The target is a YopX protein domain-containing protein from Bacteroidales, with this sequence: MIKELRVGNYVAYKGKPSLVCALDYDPKLRKENISVVYKWGEPPYKTNGDIQPILLTEKLVLQCGFNQLDDYTFDNDEMEITQDWDDQTVYYITTHANEYTVSGHRIEYLHQLQNAYFCLSGGKELEVNL

The starting design is a helical minibinder of 88 residues: SREEERRGVAIRILRRATYAKQLDIAEELLREGKVSEEQVAAVDRELAEEVLEIAKGYDLSSKAERERFGEIVRAQVQKKVARLAREA

Predicted starting complex, target first:
Amino acid sequence: MIKELRVGNYVAYKGKPSLVCALDYDPKLRKENISVVYKWGEPPYKTNGDIQPILLTEKLVLQCGFNQLDDYTFDNDEMEITQDWDDQTVYYITTHANEYTVSGHRIEYLHQLQNAYFCLSGGKELEVNL
Amino acid sequence: SREEERRGVAIRILRRATYAKQLDIAEELLREGKVSEEQVAAVDRELAEEVLEIAKGYDLSSKAERERFGEIVRAQVQKKVARLAREA
Repeated sequence: MIKELRVGNYVAYKGKPSLVCALDYDPKLRKENISVVYKWGEPPYKTNGDIQPILLTEKLVLQCGFNQLDDYTFDNDEMEITQDWDDQTVYYITTHANEYTVSGHRIEYLHQLQNAYFCLSGGKELEVNL
Repeated sequence: SREEERRGVAIRILRRATYAKQLDIAEELLREGKVSEEQVAAVDRELAEEVLEIAKGYDLSSKAERERFGEIVRAQVQKKVARLAREA
């Protein structure tokens, strides 16, 4: 999970949403250090890796500014995602379309959605309104 | 039109069913050279034709019927992909 994080990603710390504000690597201890803030401008917390990913939900997807196209499909300016049939926290990002069917990349966490949007938009940050 | 709207709903349900790992199997077979692009495209067209025919028996303006139709579509996708893999 740490290898997937960027500064600005949301993670849960002490049960609350927080923003990754620093990532560094201590080569002596071979240890990855992650620092978070609850709000930009507040003092950071140096975590001991005791962070958790934030699972996607329909509410959270809508809070990220997606428009709902149908019961299970959402889009914005850069991407289309579809909720998994069986697991409401799993979404597929459309990556390839045949004439009628599609394939997609599986995500389940807010930071994964943020990073996919960053990649697909050419460097824009997803606006997350928690 | 009413018929175009029904077609659109049915195809969107098919699209959702294909995310359930079944076309990942077909893509892996393609990457491994066990099936051709033409075989995958044929499966794509056959699924759409079969799904649209099945849809004629359902009222897709009804959520309950969309859910029932969707379960049948999921089974059809699985069956078609399994046939592709068997014939590879």

The site spans strands and loops of the target. It offers acidic side chains (D70, D71, D86, E99), aromatic rings (Y72, W85, Y92, Y100) and smaller strand residues such as T82, V102 and G104. All the structures and binding effects described here come from computation, not from measurement.

## Design 1: A20G and R74V

Binder A20, in a loop, has no steady contact with the target, while R74, in helix 4, rests on target W85 and forms a salt bridge with D86. With A20G and R74V, is binding tightened or loosened? Tightened, the prediction says, and both substitutions carry forward in the current lead.

G20 grazes target Y92, and V74 keeps the W85 contact without the salt bridge. Binder E67 gains a hydrogen bond to target Y72, though close to the like-charged D71, while binder L14 and T18 lose their contacts. Glycine may let the loop settle differently, but this pair alone cannot show which substitution helps.

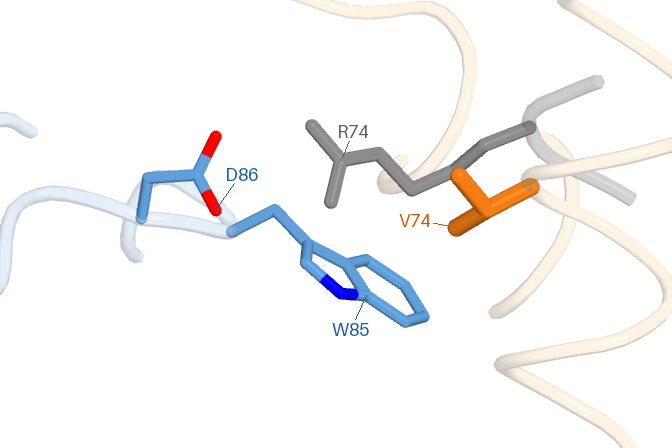
R74V beside target W85 and D86, with the old side chain gray, the new one orange and the target's residues blue. Throughout, dashed lines are the polar contacts of just the one model drawn; a bond that most other predictions lack is treated as absent in the text.

## Design 2: Y19F

Binder Y19, in the same loop, lies against target T82, Y92, V102 and G104 and hydrogen-bonds to T94. Is there any binding penalty from Y19F? None; it is a predicted bonus, and F19 joins the current lead.

The ring keeps its packing without the hydrogen bond, and binder R16 gains a hydrogen bond to the backbone of target W85. Burying a hydroxyl means stripping water from it, a cost the bond to T94 may not have repaid.

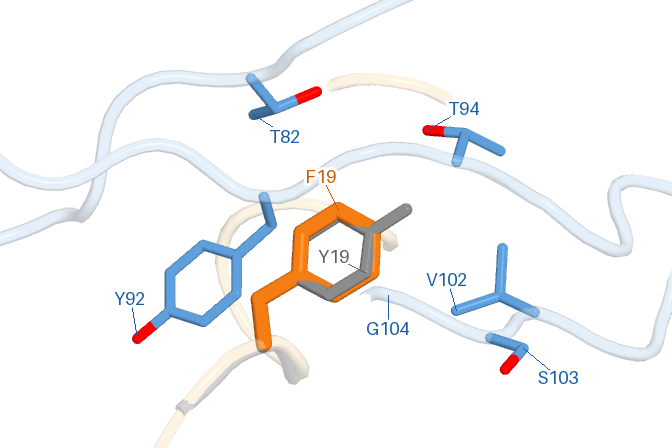
Y19F among target T82, Y92, T94, V102, S103 and G104.

## Design 3: R16E

Binder R16, in helix 1, presses against target Y72, T82 and W85 and hydrogen-bonds to the backbone of Q83, D84 and W85. Is the R16E variant a stronger binder than the current lead, or a weaker one? A far weaker one, as modelled.

No reliable bound arrangement emerges. Glutamate cannot donate arginine's hydrogen bonds, and its charge is probably unwelcome on this acidic surface.

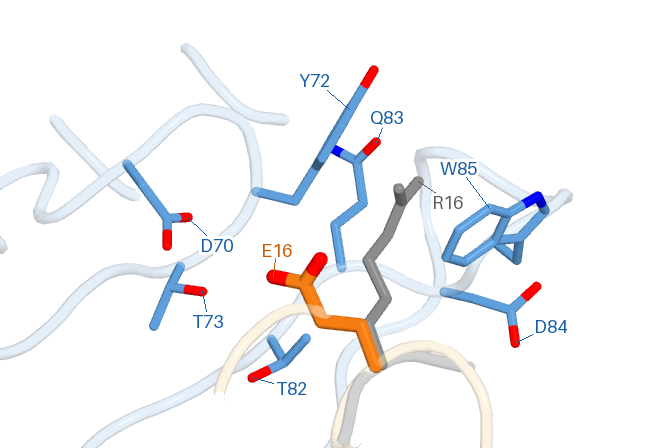
R16E laid onto the earlier design's pose, with target Y72, T82, Q83, D84 and W85 among the residues drawn.

## Design 4: A55G and K63E

Binder A55, in helix 3, makes no lasting target contact, and K63, in helix 4, only brushes target D71. Do A55G and K63E affect binding? They seem to: predicted binding weakens sharply.

The binder's placement becomes uncertain. Glycine may destabilize the helix and glutamate may repel D71, but the two effects cannot be separated here.

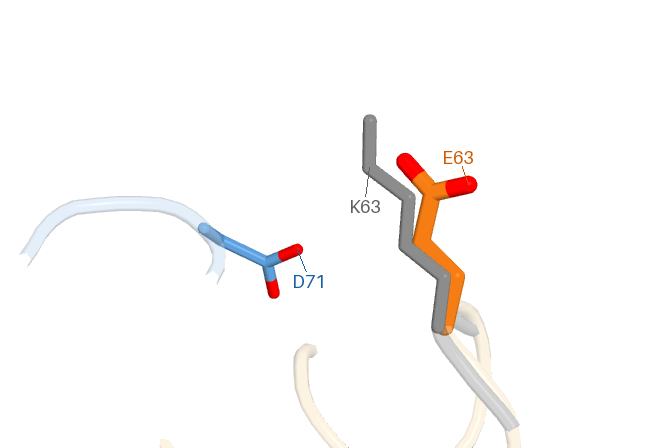
K63E laid onto the earlier design's pose, near target D71.

## Design 5: D44M

Binder D44, in helix 3, sits against target Y100. Is D44M harmful or helpful? Harmful, according to the prediction.

Methionine lies against target V102 instead. The new hydrophobic contact apparently does not make up for what aspartate provides beside Y100.

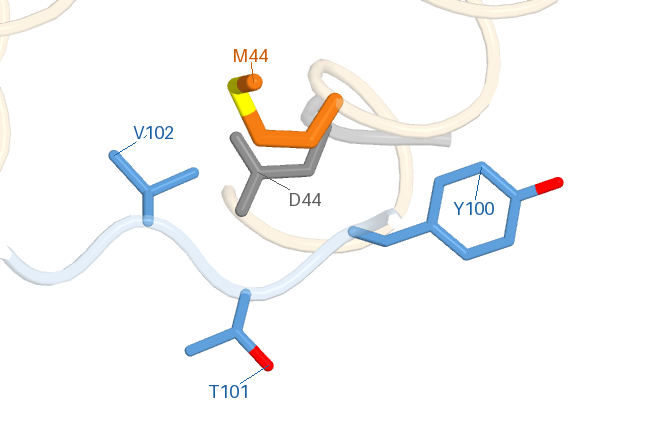
D44M with target Y100, T101 and V102.

## Design 6: R16M and K63H

Binder R16 nestles among target Y72, T82 and W85 and bonds to the nearby backbone, while binder K63 skims target D71. With R16M and K63H, is binding tightened or loosened? Greatly loosened, by the look of the model.

There is no dependable picture of the complex. Methionine is long but lacks arginine's charge and hydrogen-bond donors, a likely cause, although K63H may contribute.

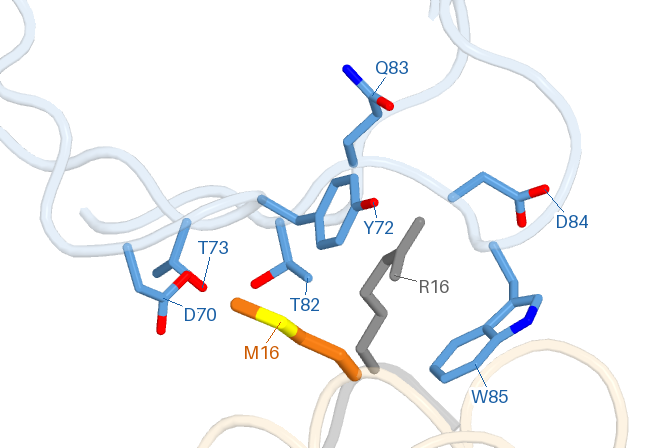
R16M superimposed on the earlier design's pose, near target Y72, T82, Q83, D84 and W85.

## Design 7: I11R

Binder I11, in helix 1, makes only glancing contact with target E99. Is there any binding penalty from I11R? Yes, a large predicted penalty.

Arginine might seem a natural partner for E99, but it finds no steady contact, and the binder shifts on the target. Isoleucine may help hold the binder's own helices in place, though the contacts do not settle this.

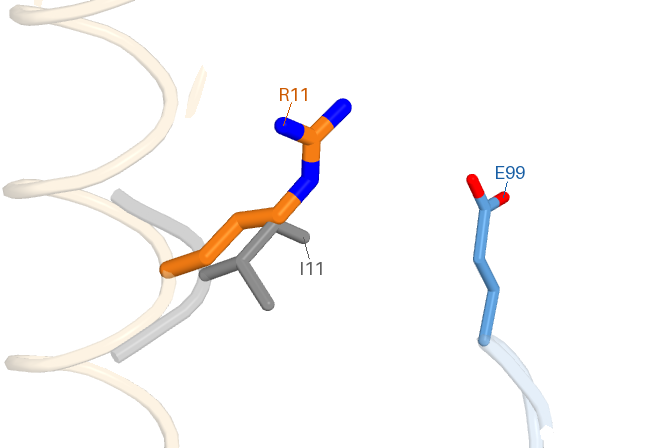
I11R and target E99.

## Design 8: R66I

Binder R66, in helix 4, forms a salt bridge with target D71. Which better describes the R66I variant, stronger than the current lead or weaker? Much weaker, by prediction.

The binder can no longer be placed with confidence. Isoleucine cannot pair with aspartate, so the result suggests that this salt bridge helps anchor helix 4.

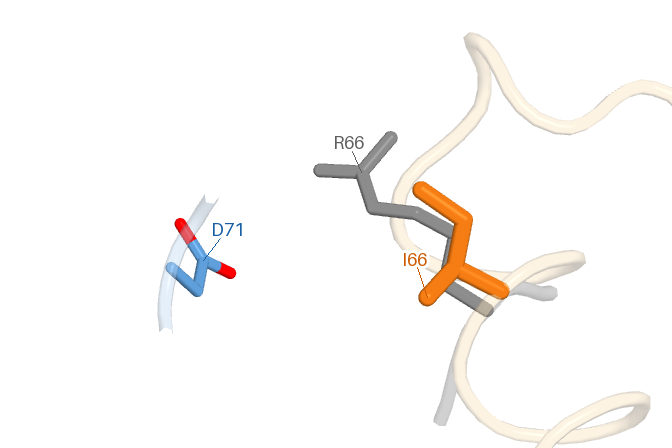
R66I and target D71.

## Design 9: I11R and G20M

Binder I11 lightly touches target E99, and binder G20 just reaches target Y92. Do I11R and G20M together affect binding? They appear to: computed binding weakens greatly.

No convincing bound position is found. I11R is already damaging alone, so although methionine may crowd the loop, its share is unknown.

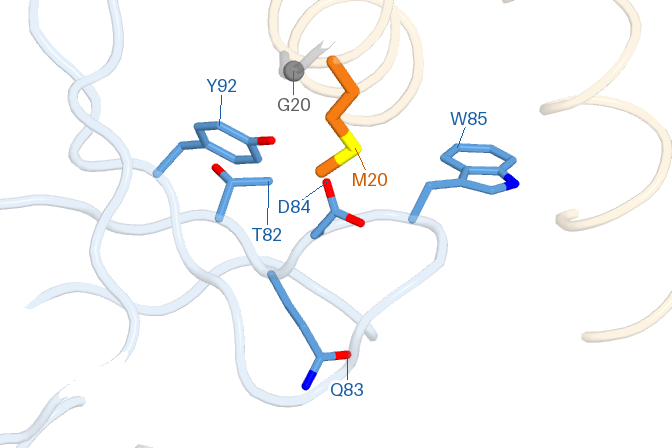
G20M with target T82, Q83, D84, W85 and Y92.

## Design 10: R16P

Binder R16 reaches from helix 1 to target Y72, T82 and W85 and to the backbone from Q83 to W85. Is R16P harmful or helpful? Very harmful, as predicted.

The model yields no trustworthy complex. Proline removes arginine's reach and charge and probably distorts the helix too. Together with the glutamate and methionine variants, this points to a need for arginine's particular chemistry.

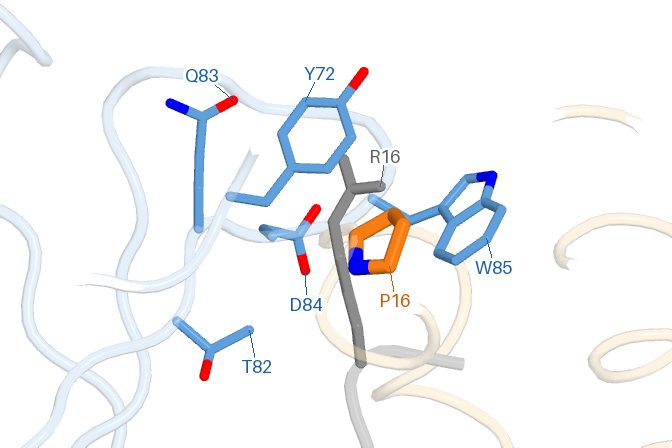
R16P laid onto the earlier design's pose, with target Y72, T82, Q83, D84 and W85.

## Design 11: A17L

Binder A17, in helix 1, is in faint contact with target W85. With A17L, is binding tightened or loosened? Loosened a great deal, the computation suggests.

How this variant would sit on the target is unclear. The space beside W85, which binder R16 and V74 also touch, may be too tight for leucine.

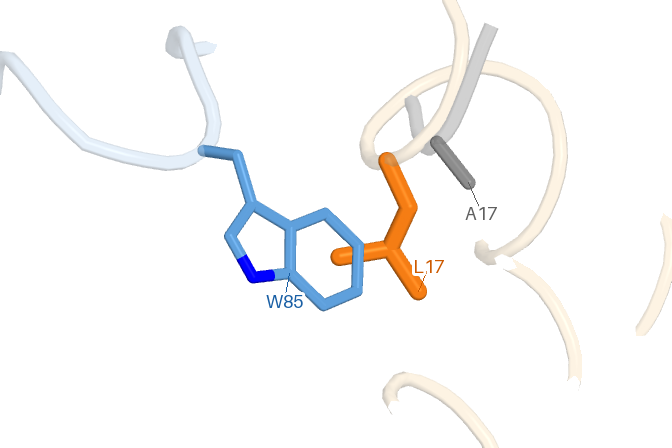
A17L overlaid on the earlier design's pose, beside target W85.

## Design 12: A48Q

Binder A48, in helix 3, rests against target Y100. Does A48Q bring any binding penalty? Yes, a heavy one is predicted.

Glutamine holds no steady contact with the target. A methyl group presumably fits against the tyrosine where a longer, polar side chain cannot.

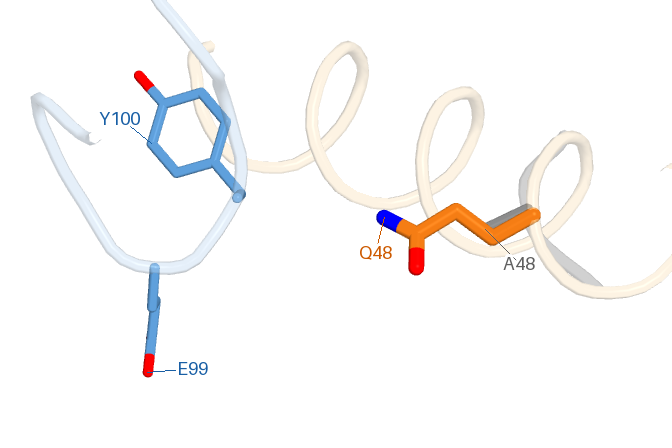
A48Q with target E99 and Y100.

## Design 13: V74R

Binder V74 leans on target W85, and V74R restores the starting residue. Is this variant a stronger binder than the current lead, or a weaker one? A stronger binder, as modelled, and it becomes the current lead.

Arginine keeps the W85 contact and regains the salt bridge with target D86, the likely source of the gain. Binder A17 now packs against W85, while binder R16 loses its bond to that residue's backbone. In hindsight, design 1 probably owes its improvement to A20G, although position 19 differs between the two comparisons.

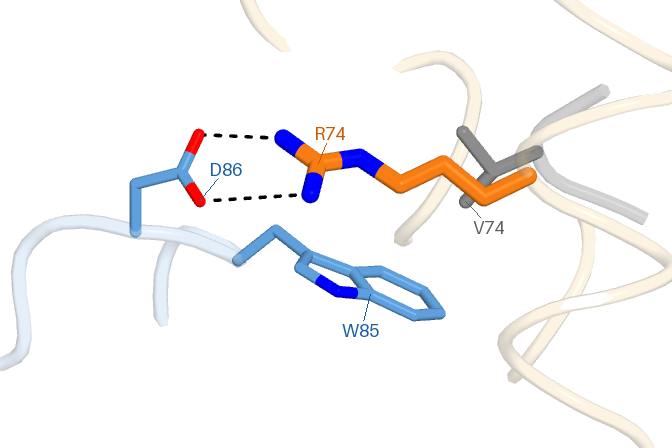
V74R with target W85 and D86.

## Design 14: L23V and R66L

Binder L23, in helix 2, skims target V102, S103 and G104, and binder R66 pairs with target D71. Do L23V and R66L affect binding? They seem to: predicted binding falls steeply.

V23 grazes only V102, and L66 has no steady partner. Binder R12 also stops packing against target D70, and binder E67 loses its bond to target Y72. The missing D71 salt bridge is the likelier cause, given R66I, but L23V is not tested alone.

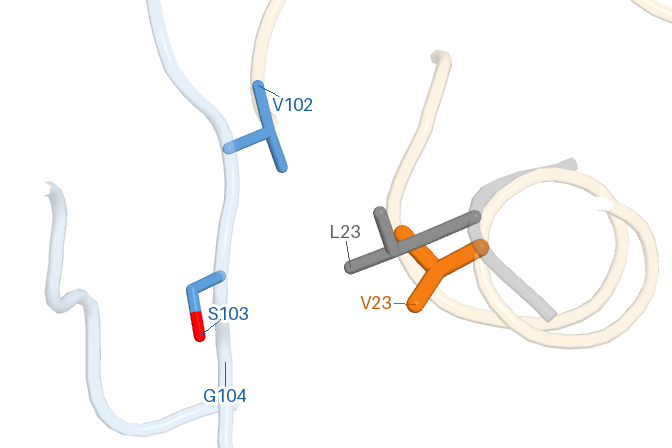
L23V with target V102, S103 and G104.

## Design 15: K63L and R74K

Binder K63 brushes target D71, while binder R74 lies on target W85 and pairs with D86. Is combining K63L with R74K harmful or helpful? Strongly harmful, in the prediction.

Both new residues keep the old contacts, though binder E67 loses its bond to target Y72 and moves away from D71. These changes do not readily explain so large a drop, and neither substitution can be singled out.

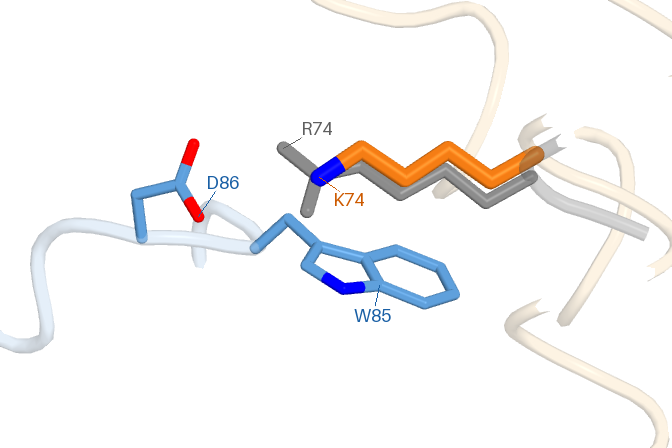
R74K with target W85 and D86.

## Design 16: R12Q and D44T

Binder R12, in helix 1, lies against target D70 and T73 and forms a salt bridge with D70. In the current lead, binder D44 only grazes target Y100 and T101. With R12Q and D44T, is binding tightened or loosened? Loosened, by the look of the prediction.

Q12 hydrogen-bonds to T73, and T44 rests on Y100. Losing the salt bridge plausibly outweighs these contacts, though replacing D44 may cost something too, as it does in design 5.

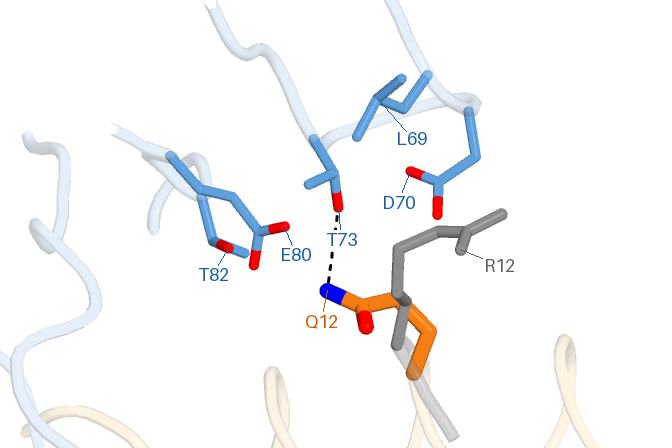
R12Q with target L69, D70, T73, E80 and T82.

## What the predictions favor

Design 13 is the best overall. It differs from the start by Y19F and A20G and is predicted to bind far better. Its sequence is: SREEERRGVAIRILRRATFGKQLDIAEELLREGKVSEEQVAAVDRELAEEVLEIAKGYDLSSKAERERFGEIVRAQVQKKVARLAREA

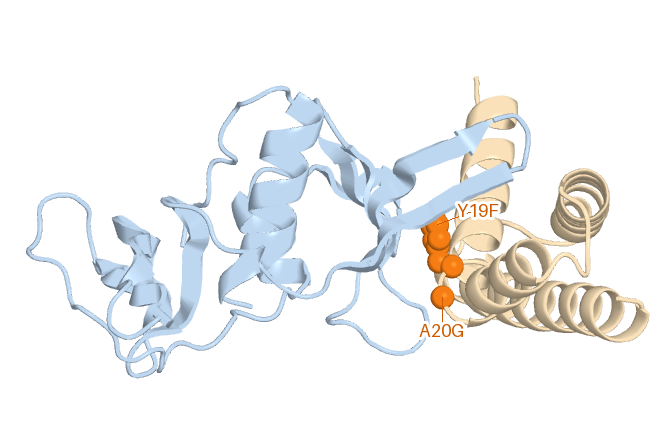
The whole final complex, with the target pale blue, the binder pale orange and the side chains that differ from the start as orange spheres.

The predictions favor a binder that meets this acidic site with well-placed arginines. Binder R16 packs among target Y72, T82 and W85 while bonding to the backbone, and binder R66 and R74 pair with target D71 and D86. Binder R12 pairs with target D70, though its value is less certain because it changes only alongside another residue.

For packing, the predictions favor phenylalanine over tyrosine at binder position 19, against target T82, Y92, V102 and G104. Small residues suit the spots beside the target's rings: alanine at 17 by W85, alanine at 48 by Y100 and probably glycine at 20 by Y92.

They argue against replacing the interface arginines, enlarging those small residues, or putting methionine at binder position 44. Positive charge is not favored everywhere, either: binder position 11 fares much better as isoleucine than as arginine, even with target E99 nearby.